Single edits to a minibinder against a thioredoxin family protein

The target was a thioredoxin family protein from Actinomycetota.

Target sequence: MRITILTQASCHACDQAKLVLSRLAADYSFRVETIGLDTDEGRALAARNGVMFAPGVLIDGVMFSYGRLSEKRLRRHLSRSAVDTPGQPGPDRRRPSAAAHHNELHK

Starting binder sequence: QIIVPLAGGYYARIKQKSKDYYKVEIYDPKSKDKNYALFQGVFNIKDKNNTIENIIEIVKEFIDEFLSQ

The two are predicted to dock like this:
């Protein structure tokens, strides 16, 4: 599992999101990729995924949240993903990609 | 640059950082560091929906949602 965080320097919510990821790394296995919104790649990812405010959080390339990162919500998601380990049959585990656009925090 | 008052005493700064994007910074008035935004965002100027008026509405709705948590 890869978690991508779209960040800006001098951003309190971004720093809090990094602390959330650090705490969850004690209990779950995932890789963290940090991409700045001051880069072309970061801006393109934000535009493509509807991330209006940093921090933006993508899980395996799918938008999870933007704005304040909820540790409780992310922990719940990681607990479900830990049950779906590699080698399990069941193609119905997939999520509709369009649902990521409807999970924006401004709703 | 434009300064936008928001709910809860929060405020946003909207500025054009290049010919390609606006930068938005949202500040908590209780923070002691005036150079340390609560949230930041970038908005592509070439997107016709990213008018200053629409960005202001987006920021207001975002902060209203943040405060409702």

All structures and binding effects described here were predicted by computation, and none was measured in the laboratory.

The first design changed P to D at position 5, in the binder's first strand, where proline made no steady target contact. Taken on its own, the edit was predicted to disfavor binding strongly, and the starting sequence remained the current lead. Aspartate made no steady contact either, so the interface offered no explanation.

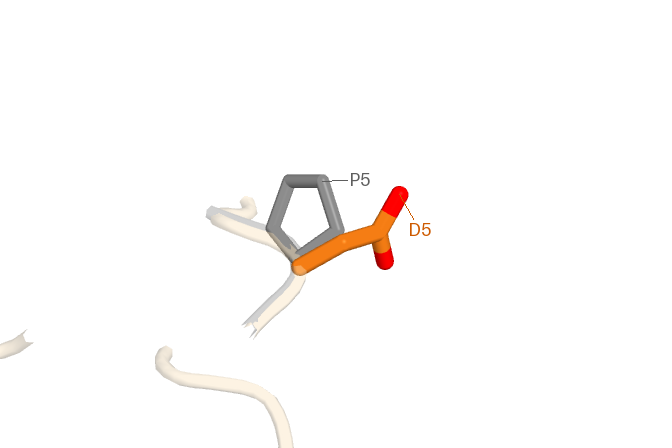
P to D at position 5, with no target residue near enough to draw; close-ups show old side chains in gray, new ones in orange and target residues in blue. Only one of the repeated predictions is pictured each time, with dashes for its possible hydrogen bonds; the text counts only contacts that most of the models share.

The next design changed V to A at position 42, in the fourth strand, where valine only grazed target Q8, L37, R43 and M52. This edit greatly weakened predicted binding. Alanine brushed only M52, and binder I58 lost contact with target F53. Valine's bulk may have helped seat the strand.

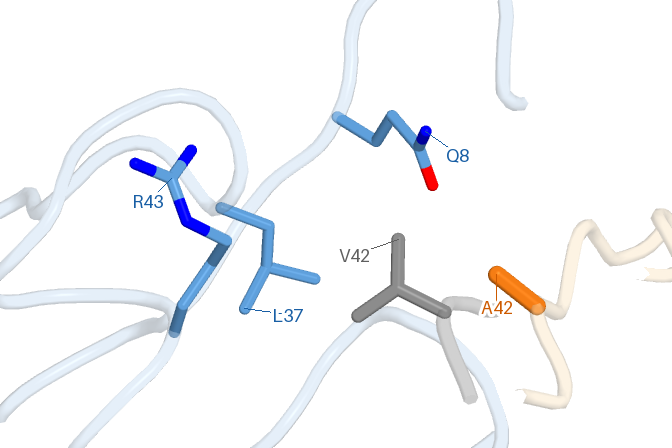
V to A at position 42, with target Q8, L37 and R43.

In the same strand, L to D at position 38 replaced a leucine that lay against target H12 and shared a backbone hydrogen bond with target A13. The mutant's computed binding was sharply diminished. Aspartate kept the backbone bond but lost H12, probably because its short, charged side chain could not cover the histidine ring.

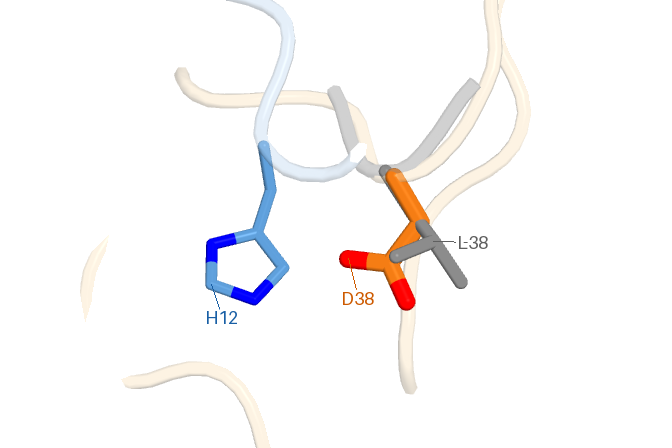
L to D at position 38, with target H12.

In the binder's helix, F to Y at position 62 altered a ring that rested on target F53, Y66 and G67. In silico, affinity fell steeply. Tyrosine retained only F53, and binder V24, I58 and F66 lost their respective contacts with target F53, M52 and R68. The added hydroxyl seemed to fit poorly in this largely nonpolar cluster.

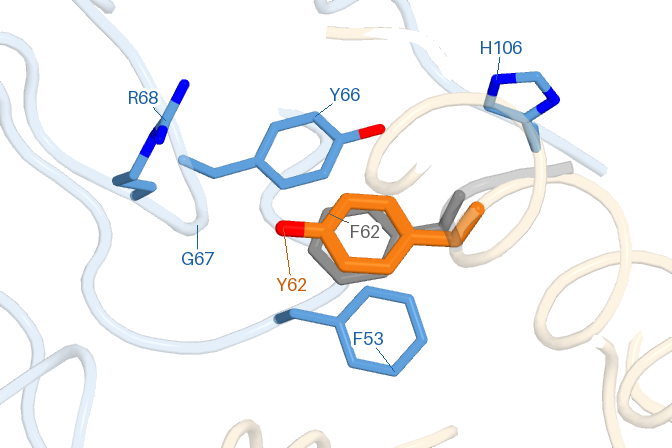
F to Y at position 62, with target F53, Y66, G67 and R68.

Further along the helix, E to Y at position 65 replaced a glutamate with no lasting target contact. With tyrosine in the sequence, affinity was expected to be much lower. The new ring found no steady partner and binder I58 parted from target F53, but these observations did not clearly explain so large an effect.

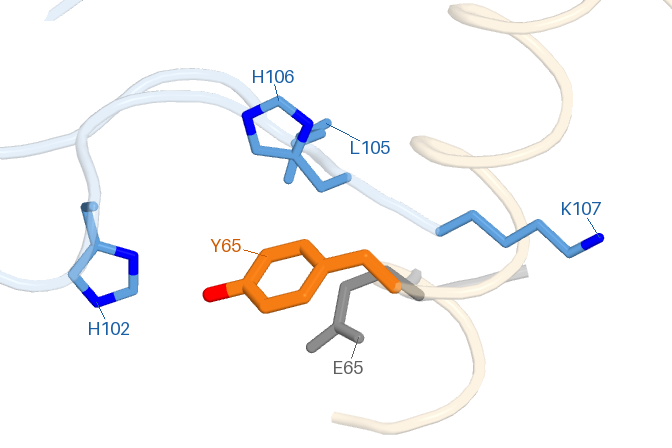
E to Y at position 65, with target H102, L105, H106 and K107.

Another helix edit, I to R at position 58, replaced a side chain that touched target M52 and F53. Against the current lead, this variant was predicted to be much the weaker binder. Arginine kept only M52, and its charge was probably unwelcome beside these hydrophobic residues.

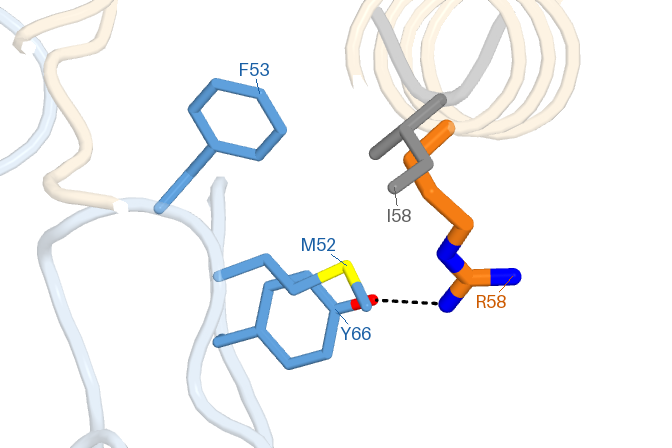
I to R at position 58, with target M52, F53 and Y66.

The edit of L to I at position 38 revisited the leucine that covered target H12 and bonded to the backbone of A13. By itself, it appeared in the model to disfavor binding heavily. The backbone bond survived, but the H12 contact disappeared, as did that between binder I58 and target F53. Since isoleucine is also hydrophobic, leucine's shape seemed to matter.

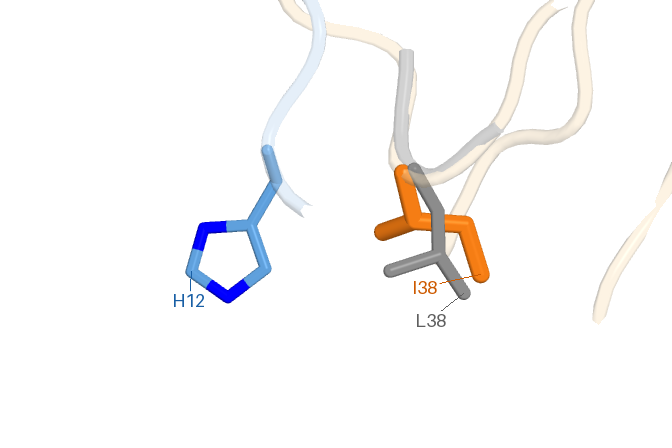
L to I at position 38, with target H12.

The following design changed N to L at position 44, in the fourth strand, where asparagine had no stable contact with the target. The edit strengthened predicted binding, and this design became the current lead. Leucine settled against target R43 and A47, while binder V42 gained firm contact with target L37. A nonpolar side chain probably suited the alanine methyl group and the aliphatic stem of the arginine, extending the interface.

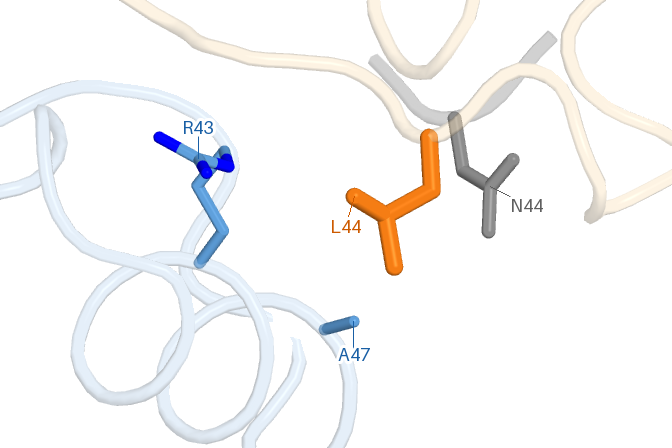
N to L at position 44, with target R43 and A47.

With L44 carried forward, V to I at position 42 enlarged a residue that now rested on target L37 and R43. Modelled binding of the mutant was diminished. Isoleucine kept both contacts, but binder Y21 lost target R43, and binder L44 lost target R43 and A47. The extra carbon may have held these neighbors away from the target helix.

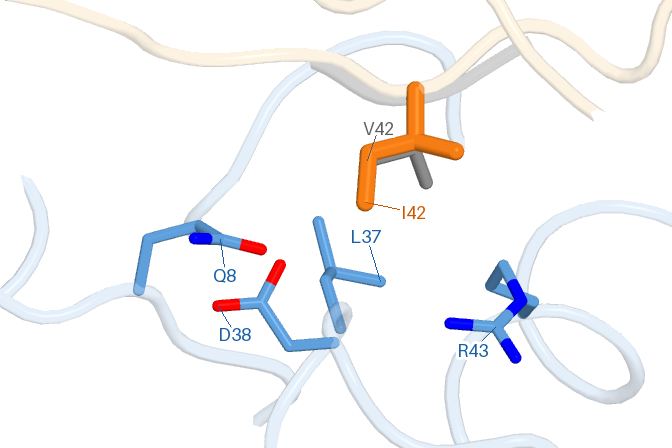
V to I at position 42, with target Q8, L37, D38 and R43.

Next, L to S at position 38 put a small polar residue in place of the leucine contacting target H12 and A13. In silico, the edit lowered affinity substantially. Serine preserved only the backbone bond to A13, and binder Q69 lost its hydrogen bond to target R68. As with aspartate and isoleucine, failure to cover H12 was a plausible cause.

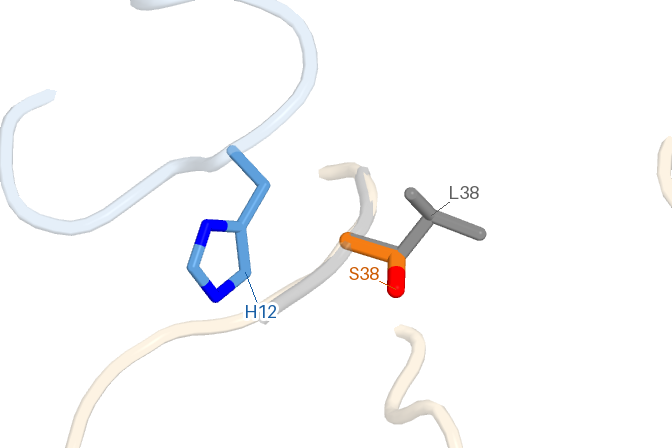
L to S at position 38, with target H12.

At the binder's C terminus, Q to R at position 69 replaced a glutamine hydrogen-bonded to target R68. Once the edit was in place, expected affinity was lower. The bond gave way to a close approach between positive charges, which probably repelled each other.

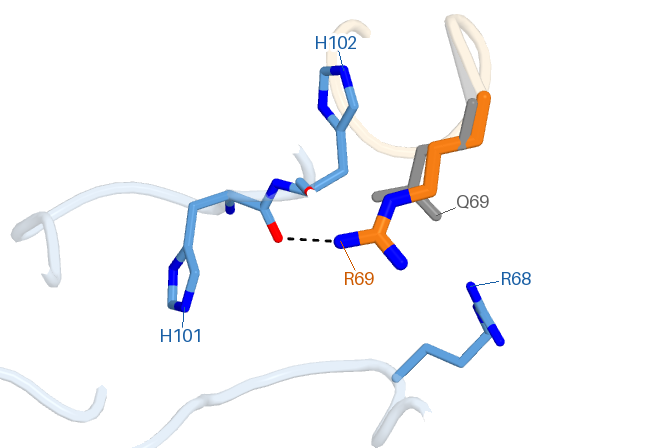
Q to R at position 69, with target R68, H101 and H102 and the old binder laid onto the new pose.

In the fourth strand, F to M at position 39 removed a ring that lay against target A13, G67 and R68. Relative to the current lead, the variant was modelled as a far weaker binder. Methionine reached A13 and G67 but not R68, suggesting that the flat aromatic face had been a better partner for arginine.

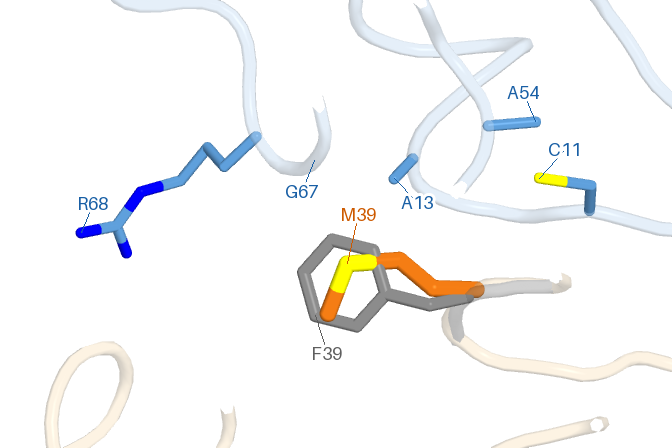
F to M at position 39, with target C11, A13, A54, G67 and R68.

The edit of V to Y at position 42 placed a ring where valine had met target L37 and R43. Considered alone, it was predicted to disfavor binding markedly. Tyrosine touched L37 and Q8 and hydrogen-bonded to the latter, but it left R43, and binder L44 lost target R43 and A47. Together with the alanine and isoleucine designs, this suggested a site closely matched to valine's size.

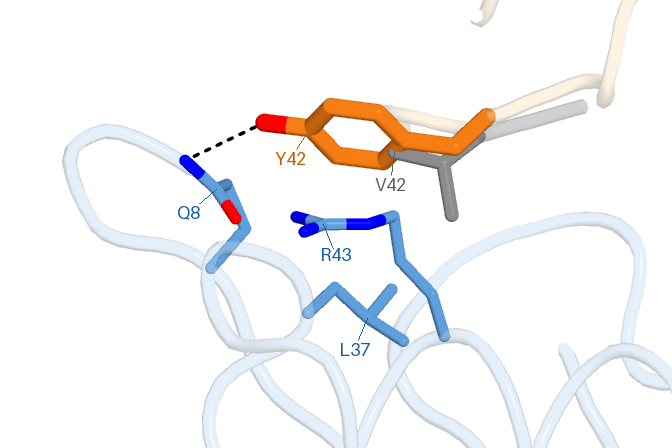
V to Y at position 42, with target Q8, L37 and R43.

Back in the helix, F to L at position 62 replaced the ring spanning target F53, Y66 and G67. The edit severely weakened computed binding. Leucine contacted F53 alone, apparently lacking the reach and flat shape to span the patch.

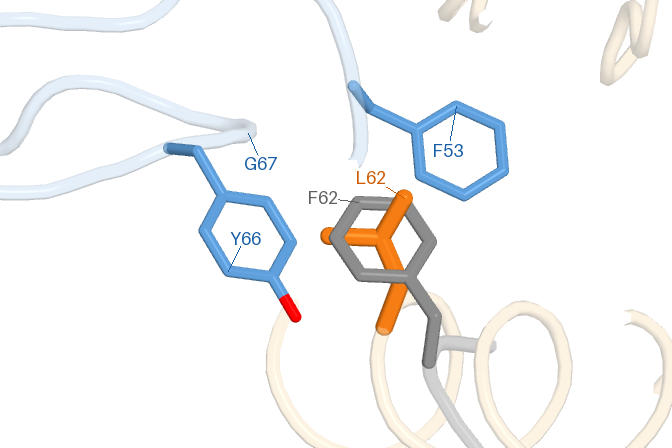
F to L at position 62, with target F53, Y66 and G67.

One helical turn later, F to H at position 66 changed a residue that only skimmed target R68 in the current lead. The mutant's predicted binding was roughly preserved, and the edit was not carried forward. Histidine made no steady contact, implying that the marginal touch had contributed little.

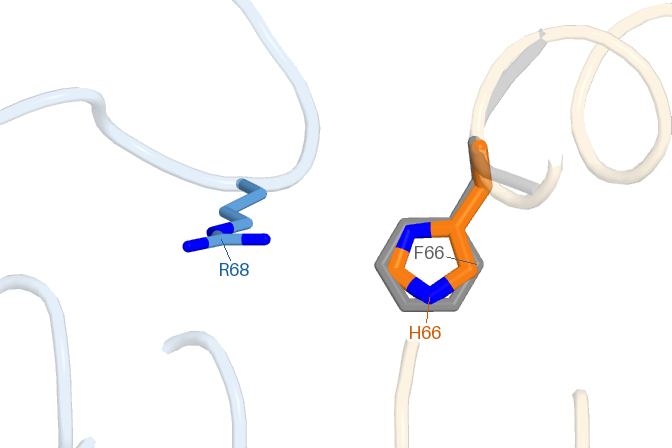
F to H at position 66, with target R68 and the old binder laid onto the new pose.

Also in the helix, V to T at position 59 exchanged a methyl group for a hydroxyl on a residue touching target F53. In silico, affinity rose, and this design became the current lead. The similarly shaped threonine kept the F53 contact, while binder Y36 gained packing against target D15 and binder I58 lost F53. These shifts did not clearly explain the gain.

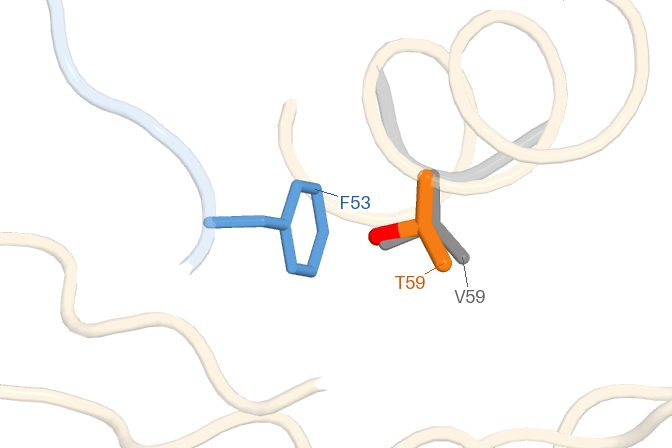
V to T at position 59, with target F53.

With T59 retained, L to P at position 44 replaced the leucine lying on target R43 and A47. With proline present, affinity was expected to be lower. Both contacts vanished, and a new hydrogen bond between binder K23 and target Q8 apparently did not compensate. Proline probably lacked the reach, and it generally suits strands poorly.

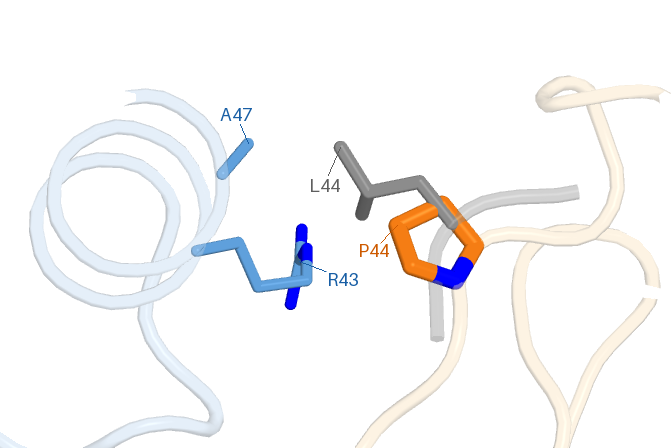
L to P at position 44, with target R43 and A47.

The edit of F to W at position 62 enlarged the ring seated on target F53, Y66 and G67. Compared with the current lead, the variant was predicted to be the weaker binder. Tryptophan kept those contacts, but binder F39 lost target G67 and R68, and binder F43 lost target F53. The larger ring probably crowded its neighbors, so that, as with tyrosine and leucine, the fit was poorer than phenylalanine's.

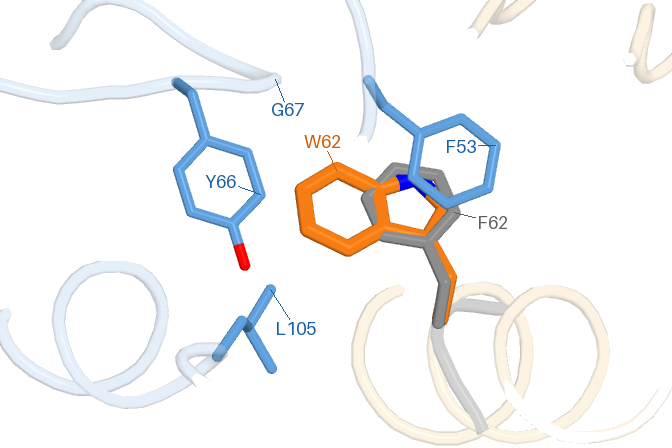
F to W at position 62, with target F53, Y66, G67 and L105 and the old binder laid onto the new pose.

The best design overall combined N to L at position 44 with V to T at position 59. It was predicted to bind far better than the starting sequence, and its interface was modelled with confidence.

Final binder sequence: QIIVPLAGGYYARIKQKSKDYYKVEIYDPKSKDKNYALFQGVFLIKDKNNTIENIIEITKEFIDEFLSQ

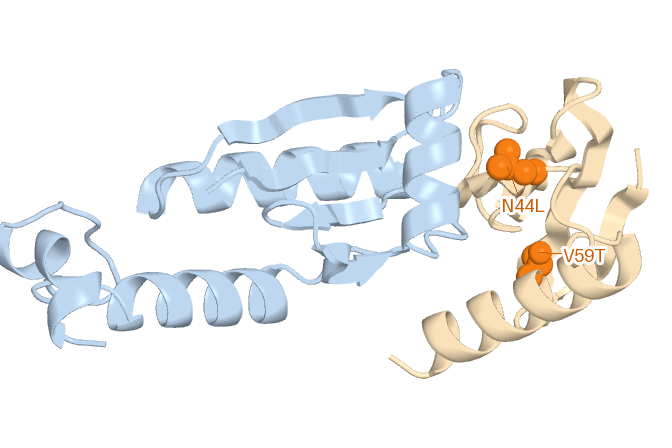
The final complex, with the target in pale blue, the binder in pale orange and the side chains changed from the start as orange spheres.

The predictions favored a binder anchored by its fourth strand and the preceding loop. Binder A37, L38 and Q40 hydrogen-bonded to the target backbone, while Y36 lay over target S10, C11, H12 and D15. Among the side chains tried, leucine was preferred at position 38, although its packing against target H12 was absent from the final model. The strand also did best with phenylalanine at 39 against target R68, valine at 42 against target L37 and R43, and leucine at 44 to reach target R43 and A47.

Around target M52, F53 and Y66, the predictions favored a mostly hydrophobic binder face, with isoleucine at 58 and specifically phenylalanine at 62, although the small, polar threonine was preferred at 59. At 69, a neutral hydrogen-bonding side chain suited target R68. The changes to avoid were positive charge at 58 or 69, proline at 44, and altered size or shape at 38, 39, 42 or 62. Binder P5 and E65 were also best retained, since lacking a target contact did not make a residue safe to edit.